Client: The target is a DUF4351 domain-containing protein from a Deltaproteobacteria bacterium.

Target sequence: MSLNLKDWQPESEFLRALDARQEAAIEARGYERAFERAFERGFKLGLVQGVQLVVLQMLDQRFGPLPAKVAKRIDRATFAELNIWSARLLDAKTLAEVFQSASRAKSSAK

Starting minibinder: MSYEELLRIFKPALDFALRYYGPEPAFALKAFFENLVESSSVFSEDEKREFAEKAKEYSRRIRELVEEALQ

Computed backbone of the complex, before any changes:
């Protein structure tokens, strides 16, 4: 599955295509394969680095100066992870909540 | 995160993407922000609509910068 970016026009139909892929968690792993092949287009690398910057800025804005390990984790993140974490950053209460998996909370505790 | 805090991150991130990677990644990053805001429960419906308008304004700004850089 390749990103069809011809519809990068200011419209929300591109976002619907992303939602369909999101429903298939398996497709998110297909994203990693497509991501490897898409490096040939350079612009997807720029998008990933841009999102990494956004996530780091949001983290710094919300939680203050970040440990180096957090910065390294963002630097190594996949686009799928960055998407999830940025959405959580809008209403997460703690740094740990940002990085939890989708089935968080139940296995947490102490 | 407040709407104003998001706006303060939004502009520099788009400027960075445009300068270092070009207009296509900048438009992609704009769409990333639009989806992030639209899907969130943190912002009011008015804030979401206002953000969409500001994102469209940024599309015009990106186009202007691209035209200057190409010519």
């Amino acid at each position: 599955m390749s990103l069809n970016l011809k519809d990068w026009q200011p419209e929300s139909e591109f976002l619907r295509a992303l939602d369909a892929r999101q429903e298939a968690a398996i497709e998110a792993r297909g994203y990693e394969r497509a991501f490897e092949r898409a490096f040939e287009r350079g612009f997807k690398l720029g998008l990933v680095q841009g999102v990494q910057l956004v996530v780091l800025q949001m983290l710094d804005q919300r939680f203050g100066p970040l440990p180096a390990k957090v910065a390294k984790r963002i630097d190594r993140a996949t686009f799928a992870e960055l998407n999830i974490w940025s959405a959580r950053l809008l209403d997460a209460k703690t740094l740990a909540e940002v990085f939890q998996s989708a089935s968080r909370a139940k296995s947490s505790a102490k | 995160m407040s709407y104003e805090e998001l706006l303060r991150i939004f502009k520099p991130a788009l400027d960075f993407a445009l300068r270092y990677y070009g207009p296509e990644p900048a438009f992609a990053l704009k769409a990333f922000f639009e989806n992030l805001v639209e899907s969130s429960s943190v912002f009011s419906e008015d804030e979401k609509r206002e953000f969409a308008e500001k994102a469209k304004e940024y599309s015009r700004r990106i186009r202007e910068l691209v035209e200057e850089a190409l010519q």

Consultant: All structures and binding changes here are computed predictions, not lab measurements.

Client: Is A28Y an upgrade over the starting design?

Consultant: No, it's a predicted downgrade. In the binder's second helix, Ala28 rests against target Leu47. Tyrosine also reaches target Phe43, but the binder shifts, its Ile9 losing target Val54 and its Leu29 losing Leu47. The ring may be too bulky here.

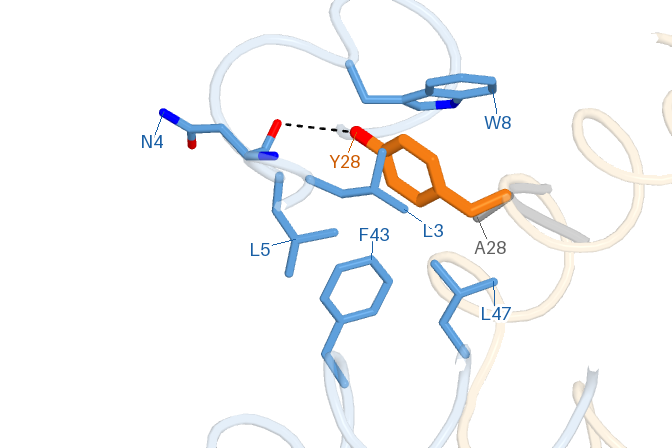
A28Y near target Phe43 and Leu47, with the old side chain gray, the new one orange and target residues blue. Each close-up shows one of several predicted models, with close polar atoms joined by dashes; the description keeps to bonds found in a majority of the models.

Client: What does A13L+P25R+S59A do to affinity?

Consultant: It sharply reduces predicted affinity, leaving no reliable pose. Binder Pro25 lies against target Phe43 and Gly46, whereas Ala13 only grazes the target and Ser59 has no regular contact. Arginine may fit that close approach poorly, though it isn't tested alone.

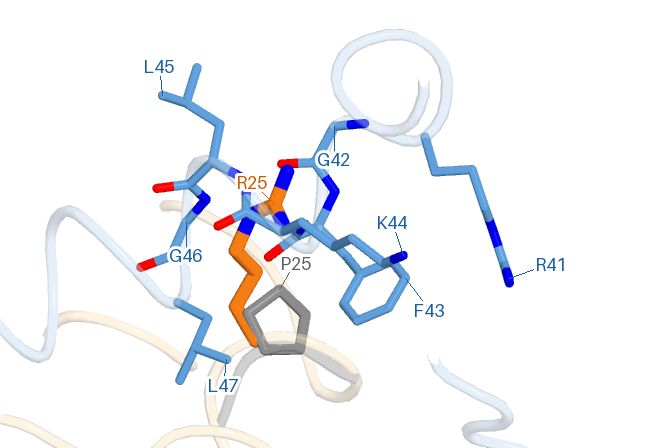
P25R overlaid near target Phe43, Gly46 and Leu47.

Client: How does I9L+P25Y+K30I alter the interaction?

Consultant: The modelled interaction is greatly diminished, with no convincing complex. Binder Ile9 normally nestles against target Val54, Gln57 and Met58, while Lys30 is off the interface. Reshaping Ile9 or crowding position 25 could be responsible.

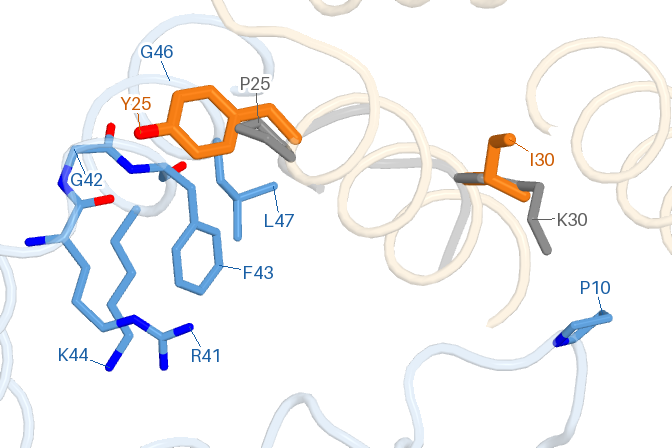
P25Y and K30I overlaid, with target Phe43, Gly46 and Leu47.

Client: Can I order A28S+S40P+V42A without losing binding?

Consultant: No, predicted binding drops steeply and the pose is uncertain. Serine brings a polar group to target Leu47, alanine shortens a side chain touching target Leu90 and Asp91, and proline constrains the binder's loop. Any could contribute.

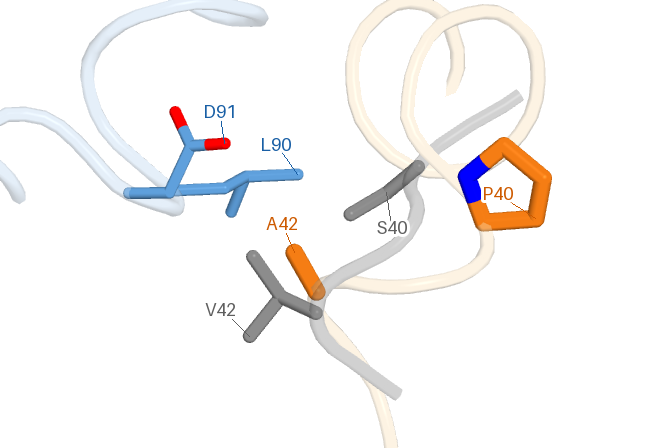
V42A and S40P overlaid near target Leu90 and Asp91.

Client: Does the binder bind better with R8Y?

Consultant: No, it's predicted to bind worse. Arg8, in the binder's first helix, just brushes target Gln61. Tyrosine makes no lasting contact and the pose moves, but so faint a contact hardly explains the loss.

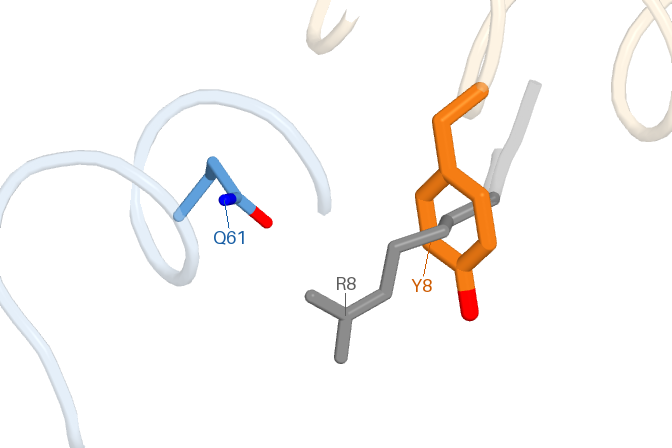
R8Y beside target Gln61.

Client: Is P25V an upgrade?

Consultant: Yes, a predicted upgrade, and it becomes the reference. Valine keeps proline's contacts with target Phe43 and Gly46. Binder Leu29 trades target Leu47 for Val54, while binder Ile9 loses Val54 and Phe32 loses target Asn83. Perhaps a compact hydrophobic group without proline's backbone constraint lets the helix settle better.

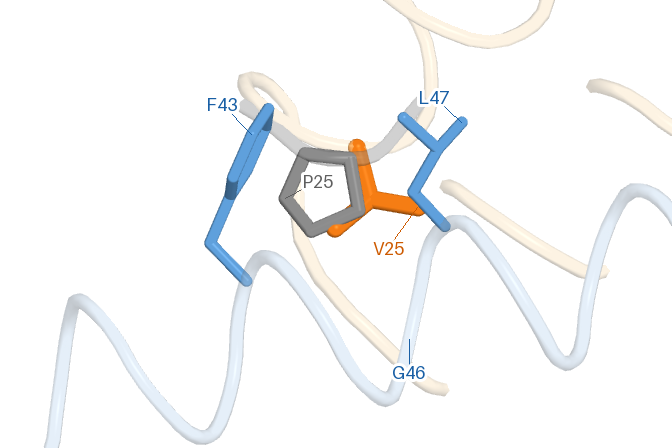
P25V against target Phe43, Gly46 and Leu47.

Client: What does F27K+F32W+R63D do to affinity?

Consultant: It raises predicted affinity, giving a new reference. Binder Phe32 touches target Val51 and Ser86. Tryptophan keeps those, adds Val54 and Phe79, and hydrogen-bonds to Asn83, as its larger ring and NH allow. Binder positions 27 and 63 stay off the interface, so Trp32 is the likeliest contributor, though it isn't isolated.

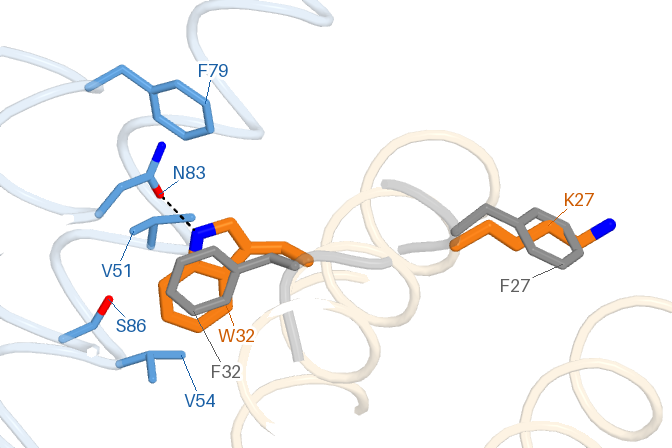
F32W and F27K, with target Val51, Val54, Phe79, Asn83 and Ser86.

Client: How does Y21T+E24Y+F33W alter the interaction?

Consultant: It's greatly diminished in the prediction. Binder Tyr21 sits against target Gly46 and Gln49, hydrogen-bonding to the latter, and threonine loses all that. Binder Tyr24 keeps target Phe43 but drops Phe39, while Trp33 still meets target Val54. The lost hydrogen bond is one plausible cause.

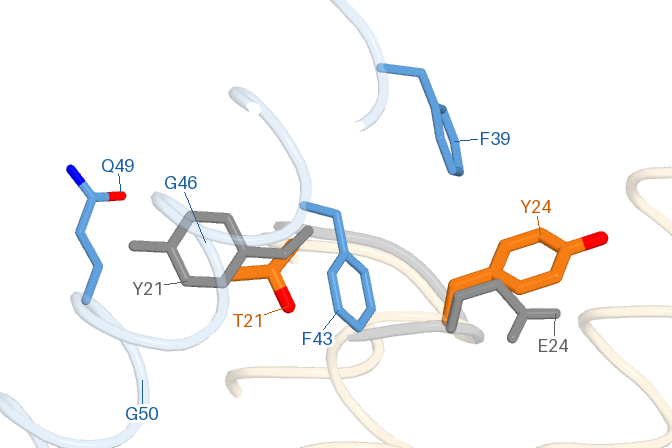
E24Y and Y21T near target Phe39, Phe43, Gly46 and Gln49.

Client: Can I order F33G without losing binding?

Consultant: Yes, predicted binding holds about steady, and the reference stays. Binder positions 33 and 29 lose target Val54, but the pose shifts so that binder Ile9 reaches it, while Met1 and Glu5 make new contacts with target Gln61. The ring seems dispensable.

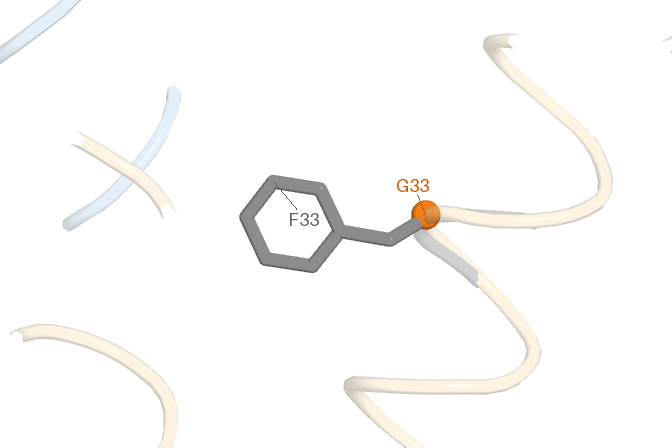
F33G, with no target residue close enough to draw.

Client: Does it bind better with Y21N+V25W+W32L?

Consultant: No, the prediction is far worse, without a trustworthy pose. Asparagine may be too short for target Gln49, tryptophan may crowd target Gly46, and leucine cannot hydrogen-bond to target Asn83. Their effects can't be separated.

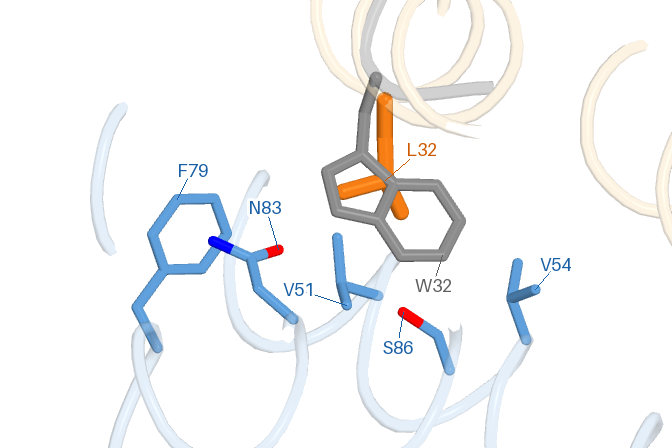
W32L overlaid among target Val51, Val54, Phe79, Asn83 and Ser86.

Client: Is F33R an upgrade over the reference?

Consultant: No, it's a large predicted downgrade, and no clear pose emerges. Since glycine is tolerated, losing the binder's ring is unlikely to be the reason. More probably, a long, charged side chain is unwelcome beside hydrophobic target Val54.

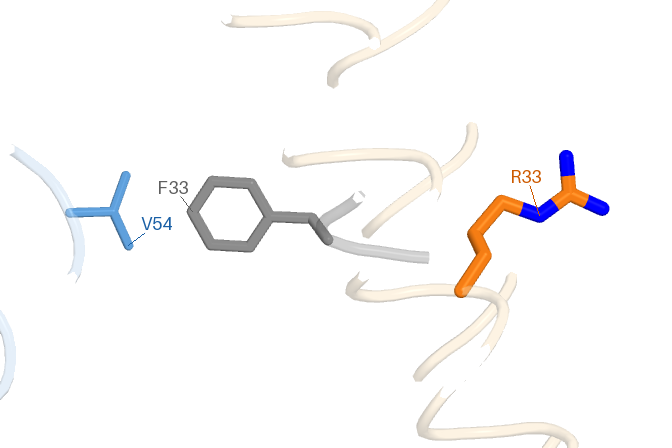
F33R overlaid beside target Val54.

Client: What does E5R+R8L+F43I do to affinity?

Consultant: It reduces predicted affinity. Binder Arg5 hydrogen-bonds to target Gln61, backbone included, but Leu8 loses touch with that residue, and replacing the binder's own Phe43 gives up target Leu90. Other packing rearranges too. The new hydrogen bonding apparently doesn't cover the losses.

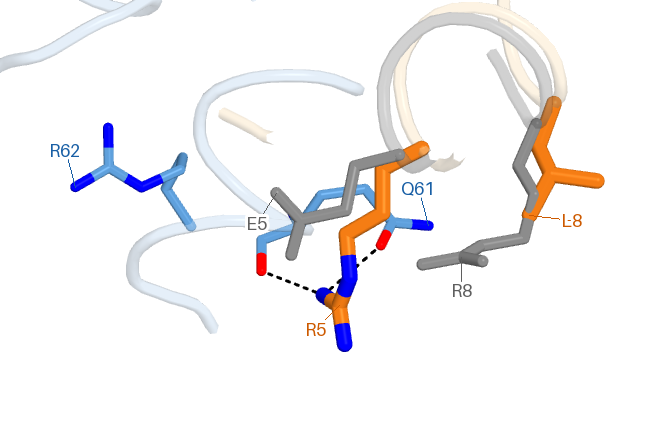
E5R and R8L near target Gln61 and Arg62.

Client: How does E5L+W32Y+S40L alter the interaction?

Consultant: The computed interaction is much diminished, with no dependable pose. Leucines replace polar binder residues near target Gln61 and Leu90. Tyrosine, though aromatic, may not reproduce Trp32's fit between target Val51, Phe79 and Asn83. No single mutation can be blamed.

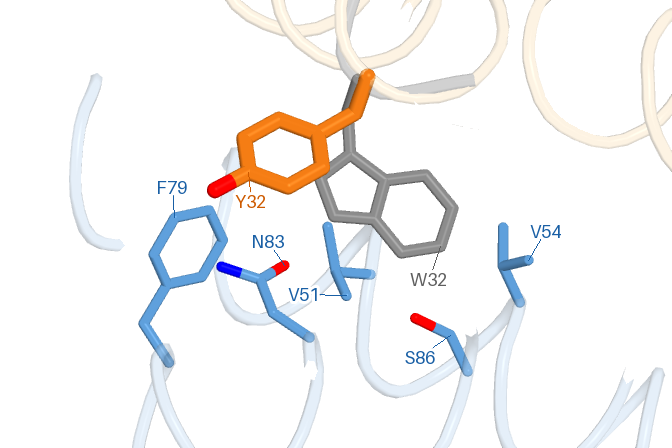
W32Y overlaid among target Val51, Phe79, Asn83 and Ser86.

Client: Can I order F16I+Y21H+F33M without losing binding?

Consultant: Yes, binding is predicted to improve, making this the reference. Binder Ile16 keeps target Leu53, His21 keeps Gly46 and the Gln49 hydrogen bond, and Met33 only skims Val54. The pose shifts: binder Leu29 leaves Val54, Leu6 gains target Met58, Met1 gains Gln61, and Glu5 now hydrogen-bonds there. Smaller side chains may jointly help the first helix seat.

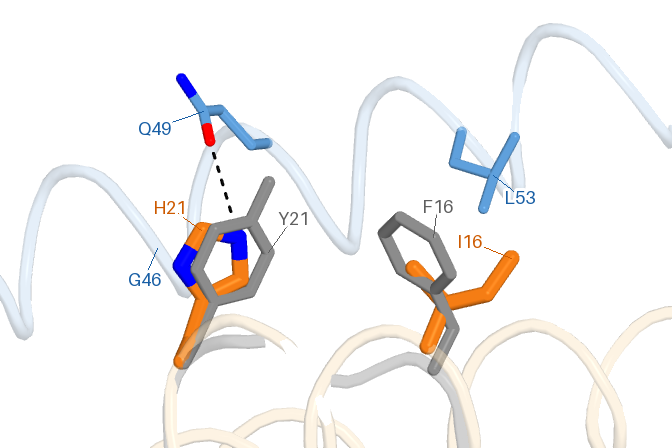
Y21H and F16I near target Gly46, Gln49 and Leu53.

Client: Does it bind better with L6E+L7V+Y58W?

Consultant: No, worse, by the prediction. Binder Leu6 lies against target Met58 and Leu90, which glutamate scarcely reaches, and binder Met1 loses its Leu90 packing as the pose moves. The other mutations are off the interface, so charge on this hydrophobic patch is the main suspect.

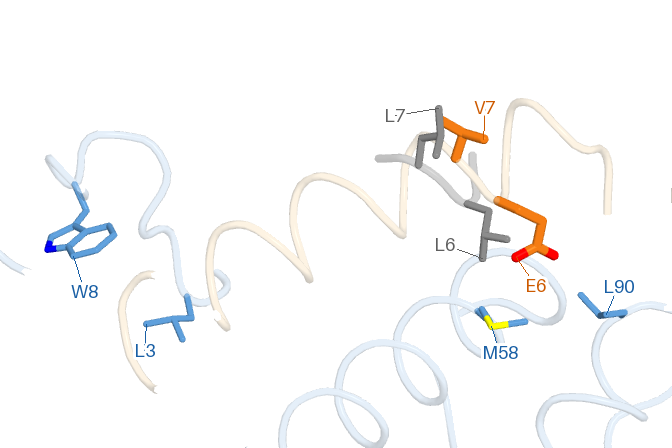
L6E and L7V, with target Met58 and Leu90.

Client: Is D15G+W32T+K54L an upgrade?

Consultant: No, it's a major predicted downgrade, with the placement unresolved. Binder Asp15 and Lys54 have no steady target contacts, while threonine is much too small to span Trp32's site. That loss probably matters, although glycine could also loosen the first helix.

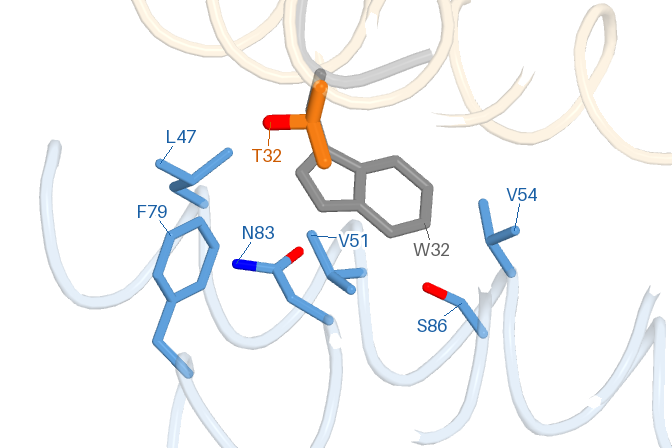
W32T among target Val51, Val54, Phe79, Asn83 and Ser86.

Client: What does M1R+L29S+V66L do to affinity?

Consultant: Predicted affinity falls sharply, and no pose is convincing. Binder Met1 tucks against target Met58, Gln61, Arg62 and Leu90, and Leu29 covers target Leu47, Gly50 and Val51. Charged or polar replacements plausibly spoil both patches. Binder Val66 lies outside the interface.

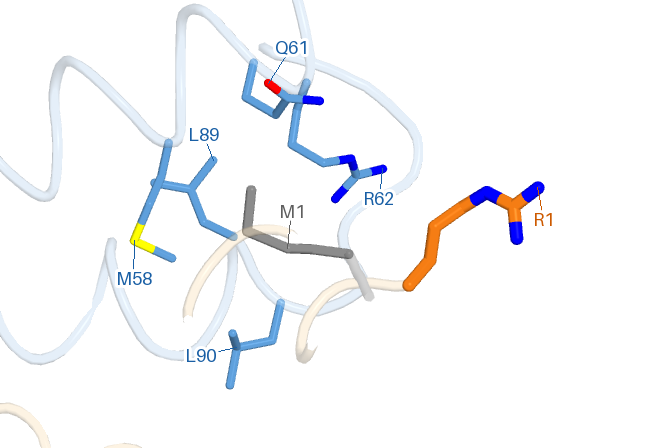
M1R overlaid near target Met58, Gln61, Arg62 and Leu90.

Client: How does L6K+V42F+A69V alter the interaction?

Consultant: It's predicted to be greatly diminished. Binder Lys6 abandons target Met58 and Leu90, and Phe42 keeps Leu90 but loses Asp91. Binder Met1 loses its packing and backbone hydrogen bond with Leu90, and Glu5 its bond to Gln61. Binder Val69 newly touches target Asp19, apparently without compensating. Charge at position 6 is again suspect.

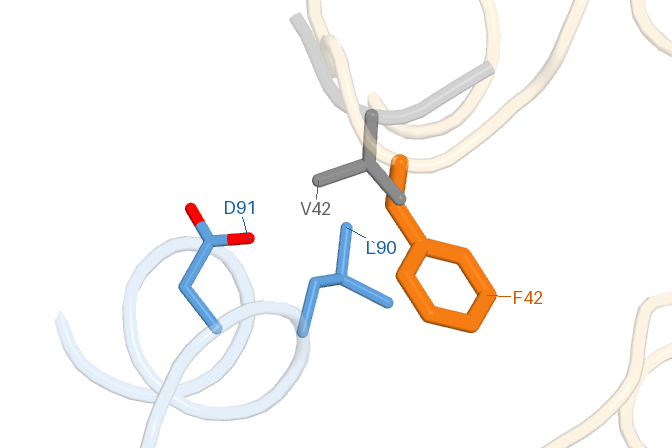
V42F beside target Leu90 and Asp91.

Client: Can I order I16K without losing binding?

Consultant: Yes, predicted binding stays about level, so the reference stands. Lysine only grazes target Leu53, where isoleucine sits against it, and binder Glu5 adds packing with target Gln61. The Leu53 contact seems to contribute little.

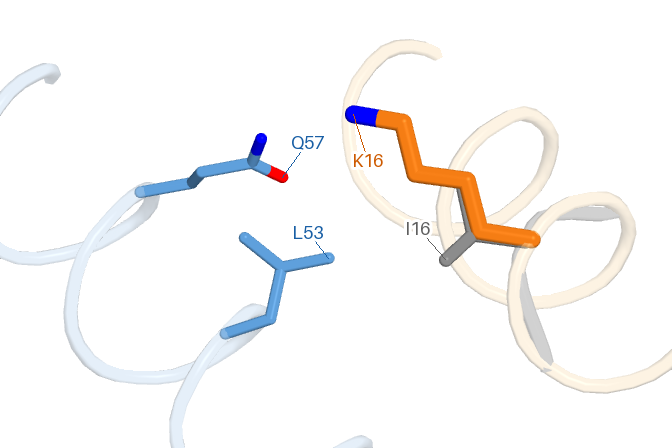
I16K near target Leu53 and Gln57.

Client: Which design is best overall, and what does this target want?

Consultant: The best carries F16I+Y21H+P25V+F27K+F32W+F33M+R63D. It is predicted to bind far better than the starting design, with a confidently modelled interface.

Its sequence: MSYEELLRIFKPALDIALRYHGPEVAKALKAWMENLVESSSVFSEDEKREFAEKAKEYSRRIDELVEEALQ

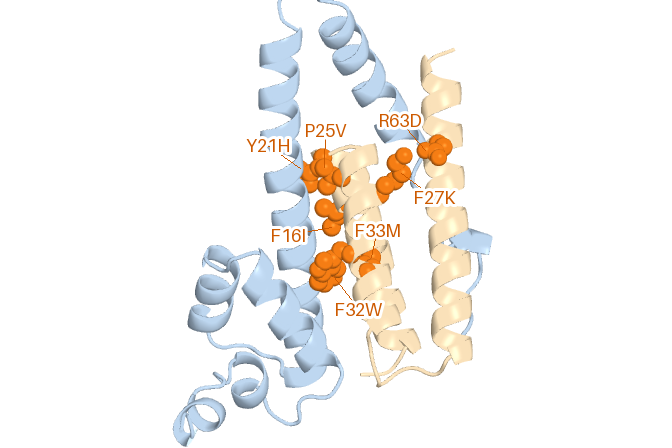
The final complex, with the target pale blue, the binder pale orange and side chains that differ from the start as orange spheres.

Consultant: The predictions favor a largely hydrophobic binder face. Met1, Leu6 and Ile9 cover the target's Met58 region, Leu29 lies over target Leu47, Gly50 and Val51, and Leu36, Val42 and the binder's Phe43 gather around target Leu90. Trp32 supplies a broad ring and a hydrogen bond to target Asn83, while His21 and Glu5 hydrogen-bond to target Gln49 and Gln61. Near target Phe43, Gly46 and Leu47, compact residues such as Val25 and Ala28 are preferred. Binder position 16 tolerates lysine, and position 33 needs no ring.

They disfavor tyrosine at binder positions 8 and 28 and arginine at 33. Less certainly, because the evidence comes from combined mutations, they argue against bulk at 25, charge at 1 or 6, short polar residues at 21 or 29, and replacing Trp32.